# Design review: an antibody Fv against pseudoazurin

Target, pseudoazurin: MKTWLVAAWLCCSAGMATAAEHTVQMLNSGPEGSMVFSPQYLTVAVGDTVRFKAVNSGHYVRSLALPDGVEPWLSEEDQDYSVRIDQPGVYFYMCPPHLMMAMVGIIQAGAPVNLAQVREVAADKRGRILMNGPRFDALLGRLR

Starting Fv: VH: EVQLVQSGPELKKPGASVKVSCKASGYTFTNFVINWVRQAPGQGLEWMGWIFVAIGVPTYADDFKGRFVFSLDTSVSTAYLQISSLKAEDTAVYYCERQSLKTNWGQGTLVTVSS VL: DIQVTQSPSSLSASVGDRVTITCITSTDRNDDLNWYQQKPGKVPKLLISGPINLIPGVPSRFSGSGSGTDFTLTISSLQPEDVATYYCLQEYGLLPTFGQGTKVEIK

Predicted structure:
Amino acid sequence: MKTWLVAAWLCCSAGMATAAEHTVQMLNSGPEGSMVFSPQYLTVAVGDTVRFKAVNSGHYVRSLALPDGVEPWLSEEDQDYSVRIDQPGVYFYMCPPHLMMAMVGIIQAGAPVNLAQVREVAADKRGRILMNGPRFDALLGRLR
Amino acid sequence: EVQLVQSGPELKKPGASVKVSCKASGYTFTNFVINWVRQAPGQGLEWMGWIFVAIGVPTYADDFKGRFVFSLDTSVSTAYLQISSLKAEDTAVYYCERQSLKTNWGQGTLVTVSS
Amino acid sequence: DIQVTQSPSSLSASVGDRVTITCITSTDRNDDLNWYQQKPGKVPKLLISGPINLIPGVPSRFSGSGSGTDFTLTISSLQPEDVATYYCLQEYGLLPTFGQGTKVEIK
């Protein structure tokens, strides 16, 4: 009798990937200058959550360009705001009263599937930037 | 709480001047634009322009270039609209506004120009 | 210059009716279209920010739609307190422009 029939049991432990939470601060003054989301450019994984923290008063979040199938963003003024990033692509957003001061931000999740859309919207908004124009240009120049 | 409080109604004769004030409170005045909007009696809203408070630079819509001047006194958080050489057609309510999700409009200032 | 044509200029409807107001802009690049309500003798109030985002506290019977050149404000079931003049505002570029306004009355 041969006693060595070892059935290789593949234990598939389905490790539940824990979604990460990221913080973006809404600031009157930060390392990147005046009227700023910090960080301005955030890379996340699909399934992660981003929390916008209303550190200073007078700020809120509105989307400018989002991947297909993502609902538009509009937070309440002076409130923290959380979004789950469910689609790959580039999430471009602003603080509306401070658009002319280049208070915009980018979240990138995976492949930048809507890059052309984001660049078109950014070009449309560029004419409204009166302060911090080089900051706006540098941020959009990081898109890959 | 954000408030914009405007000066009271004005009754003027043609050719005179008027200066409407808009005092801001409840926020950092220099962090925002102040917009000016006109509404003649029984008429619609007209965008007159805005002033970028941080640098004191105004922008006017075409119909409001010339006799209409936006100015500021940042020491008292106040924006001003001055209208010179008043005409009867300048009779209107004039609003100041700060962009917000809530209503951050001044209460309006009625300027009446009649002989 | 961006031109905005708002229609109709006025309408009269019964309580419970669906009301539709339209703005057409001269450019298809305008996603910054807002809707304001002005009740008689009151200051204007923002209802909808660019062009579909309902402002917190505004009743859910109000909705905005559209993109490009054609934008619509809908009141799904008109109420007596909705008697007002409604304005769209386009914000493409540096100089915003109001539509001409739509006066809404109850029959």
């Amino acid at each position: 009798m041969k006693t060595w029939l070892v059935a290789a049991w593949l234990c598939c432990s389905a490790g539940m990937a824990t979604a990460a939470e990221h913080t973006v601060q809404m600031l009157n003054s930060g390392p990147e200058g005046s009227m700023v989301f910090s960080p301005q450019y955030l890379t996340v994984a699909v399934g992660d959550t981003v929390r916008f923290k209303a550190v200073n008063s007078g700020h809120y979040v509105r989307s400018l360009a989002l991947p297909d199938g993502v609902e538009p963003w509009l937070s309440e003024e002076d409130q923290d705001y959380s979004v789950r990033i469910d689609q790959p692509g580039v999430y471009f957003y602003m603080c509306p009263p401070h658009l002319m001061m280049a208070m915009v931000g980018i979240i990138q999740a995976g492949a930048p599937v809507n890059l052309a859309q984001v660049r078109e919207v950014a070009a449309d908004k560029r004419g409204r930037i009166l302060m911090n124009g080089p900051r706006f240009d540098a941020l959009l120049g990081r898109l890959r | 709480e954000v408030q914009l409080v405007q000066s009271g109604p004005e009754l003027k004769k043609p050719g005179a001047s008027v200066k409407v004030s808009c005092k801001a409170s409840g926020y950092t005045f220099t962090n925002f634009v102040i917009n000016w909007v006109r509404q003649a009696p029984g008429q619609g809203l007209e965008w007159m322009g805005w002033i970028f408070v941080a640098i004191g630079v105004p922008t006017y819509a075409d119909d409001f270039k010339g006799r209409f001047v936006f100015s500021l006194d940042t020491s008292v958080s106040t924006a001003y609209l001055q209208i010179s050489s008043l005409k009867a057609e300048d009779t209107a309510v004039y609003y100041c506004e700060r962009q917000s999700l809530k209503t951050n409009w001044g209460q309006g200032t009625l300027v009446t120009v009649s002989s | 210059d961006i031109q905005v044509t708002q229609s109709p200029s006025s309408l009269s409807a019964s309580v419970g009716d669906r009301v539709t107001i339209t703005c057409i802009t001269s450019t298809d690049r305008n996603d910054d279209l807002n809707w304001y309500q002005q009740k008689p003798g009151k200051v204007p109030k923002l209802l909808i920010s660019g062009p579909i985002n309902l402002i917190p506290g505004v009743p859910s019977r109000f909705s905005g739609s559209g993109s490009g050149t054609d934008f619509t404000l809908t009141i799904s079931s008109l109420q007596p307190e909705d008697v007002a003049t409604y304005y769209c505002l386009q914000e493409y570029g540096l100089l915003p422009t109001f539509g001409q306004g739509t006066k809404v009355e109850i029959k």

The site combined a nonpolar loop patch (Pro96, Pro97, Met100, Met101, Leu130, Met131), a loop running from Pro72 to the acidic Glu76 and Glu77, a strand carrying Arg62, and a charged helix (Glu120, Asp124, Lys125, Arg128). At the start, the binder's heavy chain (HC) covered the nonpolar patch and Glu77, while its light chain (LC) faced the helix, Arg62 and part of the Pro72 loop.

Binder residues carry an HC or LC prefix and are numbered sequentially along each chain; unprefixed residues are the target's. Every structure and outcome here reflects a computed view of the interface, not a laboratory measurement. Each variant was made from, and compared with, the best design so far, called the template.

## 1. LC D32Q

LC D32Q, in CDR-L1, was predicted to be a roughly neutral change. The aspartate had formed salt bridges with Arg62, Lys125 and Arg128, whereas glutamine rested against Arg62 and hydrogen-bonded to Lys125. New contacts elsewhere, including a backbone hydrogen bond between LC Asp31 and Arg62, may have offset the lost charge. The starting design remained the template.

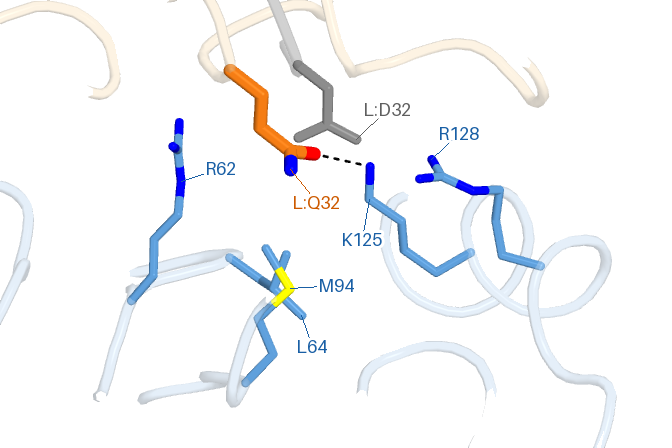
LC D32Q near Arg62, Lys125 and Arg128, with the old side chain gray, the new one orange and target residues blue. Each close-up shows one of several predicted models, with close polar atoms joined by dashes; the text follows the consensus of the predictions, so the two can differ.

## 2. LC D32E

Predicted binding after LC D32E was on par with that of the template. The longer acid kept the salt bridges to Lys125 and Arg128 but gave up Arg62, which neighboring LC Asp31 picked up through a backbone hydrogen bond. The loop seemed able to redistribute its polar contacts, and the aspartate stayed.

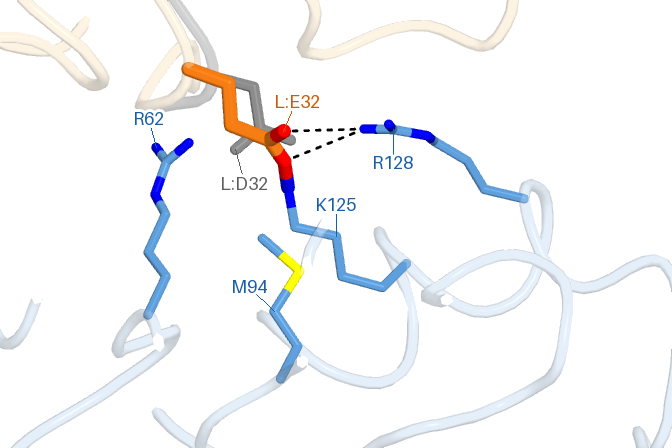
LC D32E with Arg62, Lys125 and Arg128.

## 3. LC I55F

The LC I55F variant was predicted to associate less readily than the template and was dropped. In CDR-L2, isoleucine had only grazed Leu74, and phenylalanine found no lasting contact with the target. HC Gln99 also lost touch with Pro96, so the larger ring may have disturbed the interface indirectly.

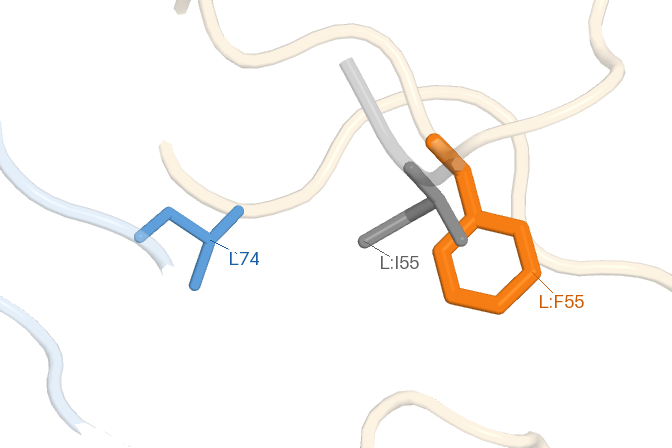
LC I55F with Leu74.

## 4. HC L101I

HC L101I, in CDR-H3, was probably neutral for modelled binding. Isoleucine lay against Tyr60 and Leu74 just as leucine had, although LC Tyr92 lost its contact with Asp124. Moving the side chain's branch point apparently offered nothing new, and the template was unchanged.

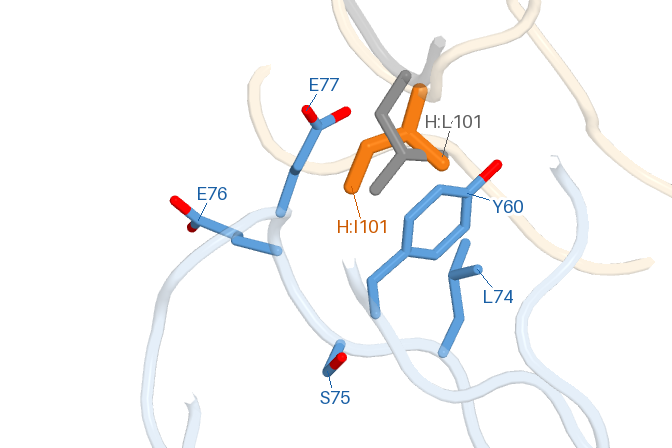
HC L101I with Tyr60 and the loop from Leu74 to Glu77.

## 5. LC G50S

Computed binding after LC G50S about matched that of the template. This CDR-L2 glycine had scarcely reached Arg62, while serine both touched it and hydrogen-bonded to it. However, LC Gly93 and LC Leu94 lost their contacts with Arg128, which may have cancelled the benefit. The replacement was not kept.

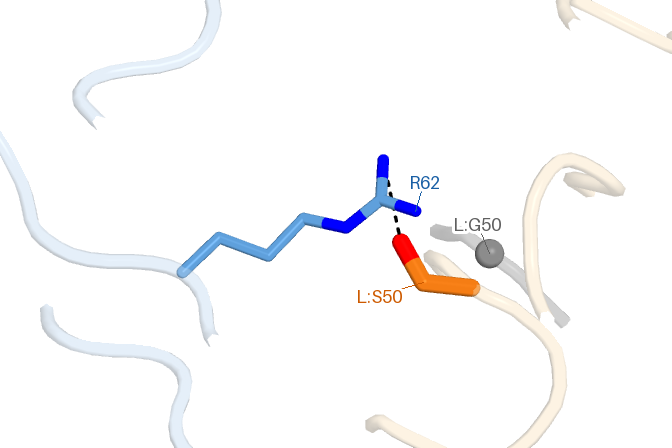
LC G50S with Arg62.

## 6. LC N30K

The LC N30K variant was predicted to associate more readily than the template. The CDR-L1 asparagine had no consistent partner, but lysine formed salt bridges with Glu120 and Asp124. Its length and positive charge probably let an idle position reach the acidic part of the helix. Hydrogen bonds also appeared between LC Asp31 and Arg62 and between LC Tyr92 and Asp124. This variant became the template.

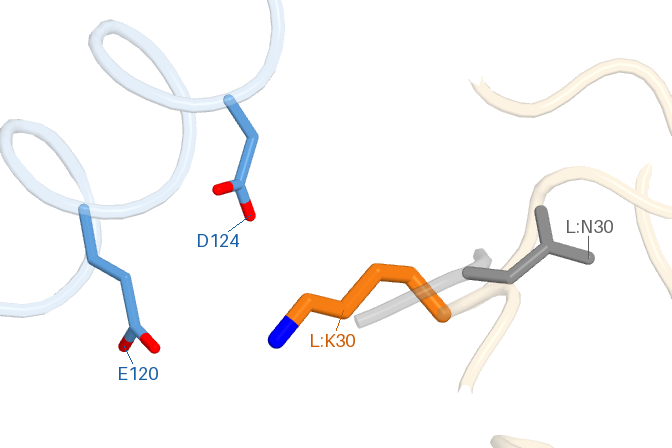
LC N30K with Glu120 and Asp124.

## 7. HC F52E

HC F52E gave a far worse predicted binder and was discarded. The CDR-H2 phenylalanine had nestled among Met100, Met101, Leu130 and Met131. With glutamate, the complex could not be modelled reliably, so its contacts were unknown. A likely cause was the cost of placing a charge against this nonpolar patch while losing the ring.

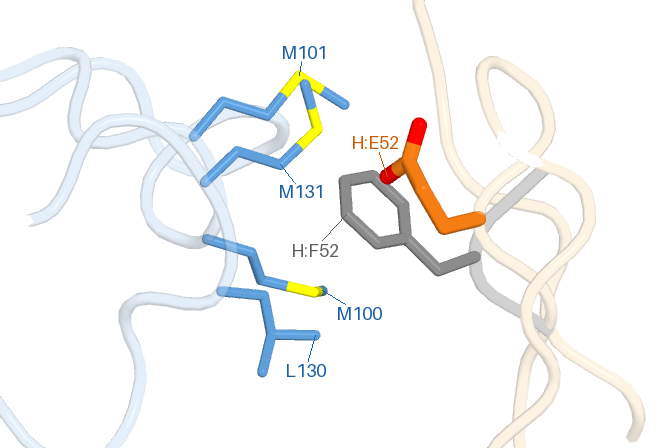
HC F52E with Met100, Met101, Leu130 and Met131.

## 8. HC R98W

Predicted binding after HC R98W was far worse than that of the template, so arginine stayed. This CDR-H3 residue had formed a salt bridge with Glu77. Tryptophan instead settled on Gly58 and Pro97, while HC Phe32 lost its hold on those residues and His98. The bulky ring apparently displaced a useful neighbor as well as removing the charge pair.

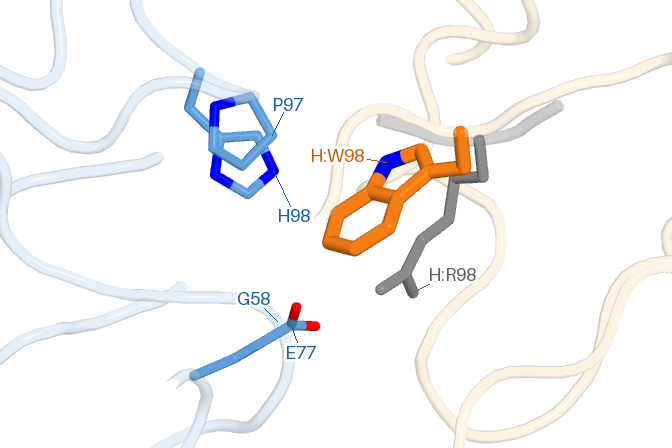
HC R98W with Gly58, Glu77, Pro97 and His98.

## 9. HC R98E

The HC R98E variant was expected to associate much less readily than the template and was set aside. No dependable binding arrangement emerged. Reversing the charge presumably turned attraction to Glu77 into repulsion. Together with the tryptophan result, this suggested that the arginine's salt bridge anchored the interface.

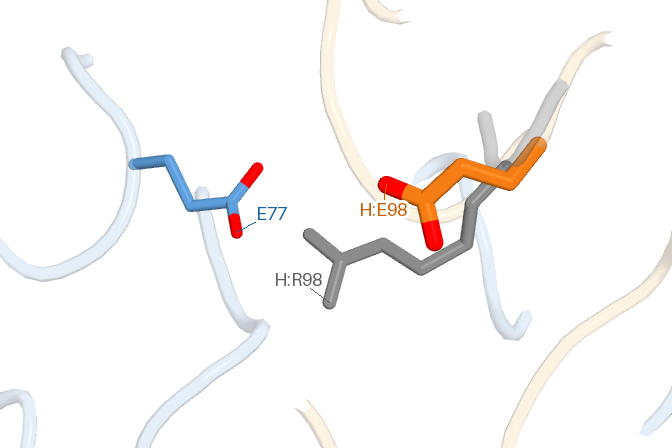
HC R98E with Glu77.

## 10. HC Q99K

HC Q99K was modelled as a worse binder and was not carried forward. In the template, this CDR-H3 glutamine lay against Pro97, and lysine touched both Pro96 and Pro97. The contacts did not explain the decline, though an unpaired charge beside nonpolar rings could have been costly.

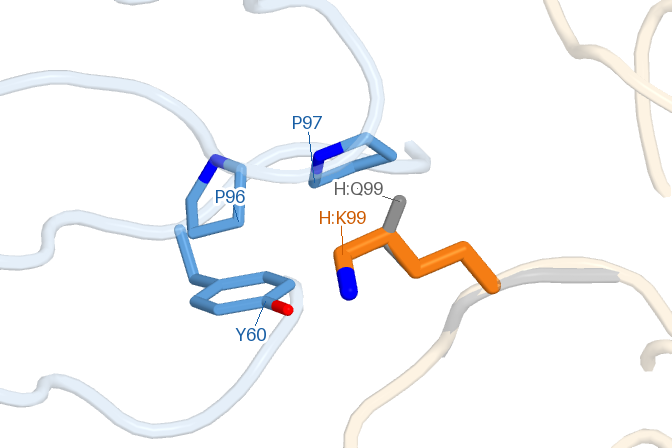
HC Q99K with Tyr60, Pro96 and Pro97.

## 11. LC L94F

Computed binding after LC L94F was weaker than that of the template. The CDR-L3 leucine had leaned on Arg128, and phenylalanine reached Leu130 as well. Meanwhile, LC Lys30 lost its salt bridge to Asp124, and LC Asp32 came close to that like-charged residue. Poorer charge pairing may have outweighed the added packing. Leucine was retained.

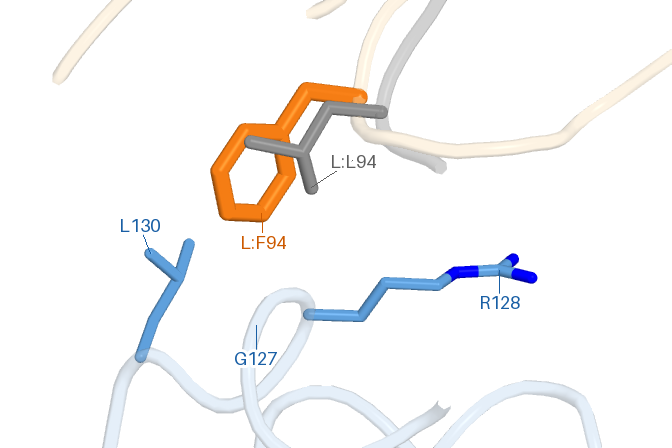
LC L94F with Gly127, Arg128 and Leu130.

## 12. LC S49K

The LC S49K variant was predicted to associate far less readily than the template and was rejected. This framework serine had only brushed Arg62, and with lysine the Fv could not be placed on the target with confidence. A long, positive side chain may have crowded the interface or repelled Arg62.

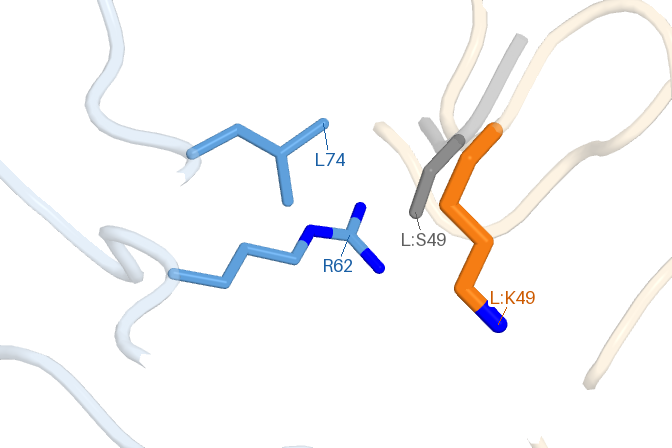
LC S49K with Arg62 and Leu74.

## 13. LC N53L

LC N53L yielded a better predicted binder. The CDR-L2 asparagine had contacted Leu74, whereas leucine spread across Arg62, Pro72 and Leu74. A nonpolar side chain of similar size probably suited the proline and leucine surface better than an amide did. Although the salt bridge between LC Lys30 and Asp124 was lost, this variant, carrying LC N30K + LC N53L, became the template.

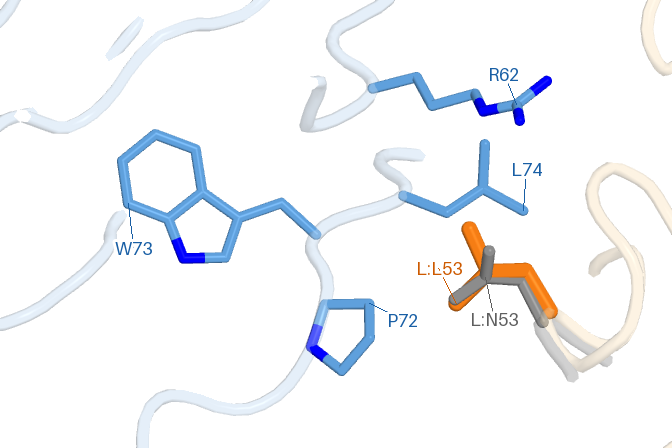
LC N53L with Arg62, Pro72, Trp73 and Leu74.

## 14. HC F52Y

Modelled binding after HC F52Y was worse than that of the template. Tyrosine kept the contacts with Met101 and Met131 but lost Met100 and Leu130, and LC Leu53 parted from Arg62. As with glutamate, though less severely, added polarity seemed to fit this patch poorly. Phenylalanine stayed.

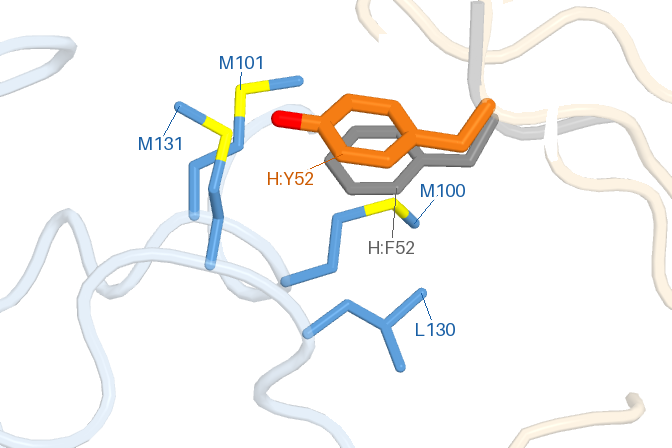
HC F52Y with Met100, Met101, Leu130 and Met131.

## 15. HC L101Q

The HC L101Q variant was predicted to associate more readily than the template and was kept. Leucine had touched Tyr60, Leu74, Glu76 and Glu77, with a backbone hydrogen bond to Glu77. Glutamine gave up only Leu74 and added hydrogen bonds to the backbone of Ser75 and Glu77. Its amide probably satisfied polar groups that neither a leucine nor an isoleucine side chain could. Elsewhere, LC Lys30 regained its salt bridge with Asp124, and HC Gln99 lost contact with Pro96.

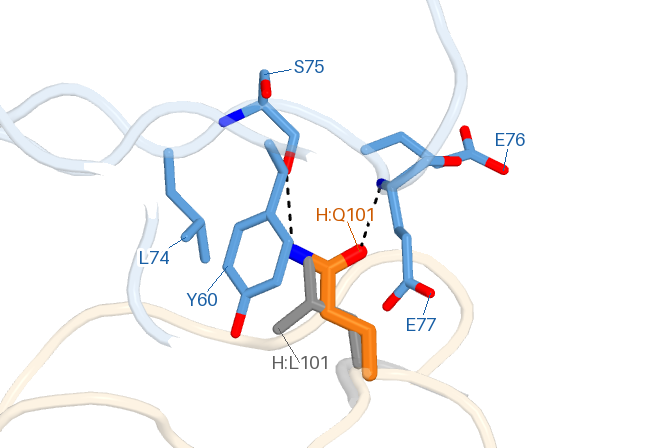
HC L101Q with Tyr60, Leu74, Ser75, Glu76 and Glu77.

## The resulting design

The best design overall carried LC N30K + LC N53L + HC L101Q. Its predicted binding was far better than that of the starting Fv, and its interface was modelled with confidence.

Final Fv: VH: EVQLVQSGPELKKPGASVKVSCKASGYTFTNFVINWVRQAPGQGLEWMGWIFVAIGVPTYADDFKGRFVFSLDTSVSTAYLQISSLKAEDTAVYYCERQSQKTNWGQGTLVTVSS VL: DIQVTQSPSSLSASVGDRVTITCITSTDRKDDLNWYQQKPGKVPKLLISGPILLIPGVPSRFSGSGSGTDFTLTISSLQPEDVATYYCLQEYGLLPTFGQGTKVEIK

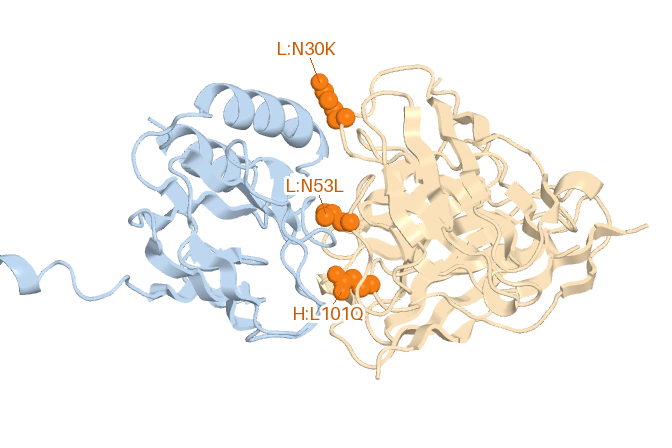
The whole final complex, with the target pale blue, the binder pale orange and side chains that differ from the start as orange spheres.

## What this target wants from a binder

The predictions favored a heavy chain anchored by a nonpolar ring at HC 52, against the methionine-rich patch, and by arginine at HC 98, paired with Glu77. Around these, they favored a long positive side chain at LC 30 for the helix's acidic residues, an aliphatic one at LC 53 for Pro72 and Leu74, and an amide at HC 101 for the backbone of Ser75 and Glu77. LC 32 tolerated aspartate, glutamate or glutamine, and LC 50 accepted glycine or serine.

The predictions disfavored an acid or hydroxyl at HC 52, tryptophan or glutamate at HC 98, lysine at HC 99 or LC 49, and phenylalanine at LC 55 or LC 94. Extra contact alone did not ensure better predicted binding; the favored replacements matched the charge, nonpolar surface or backbone groups directly opposite them.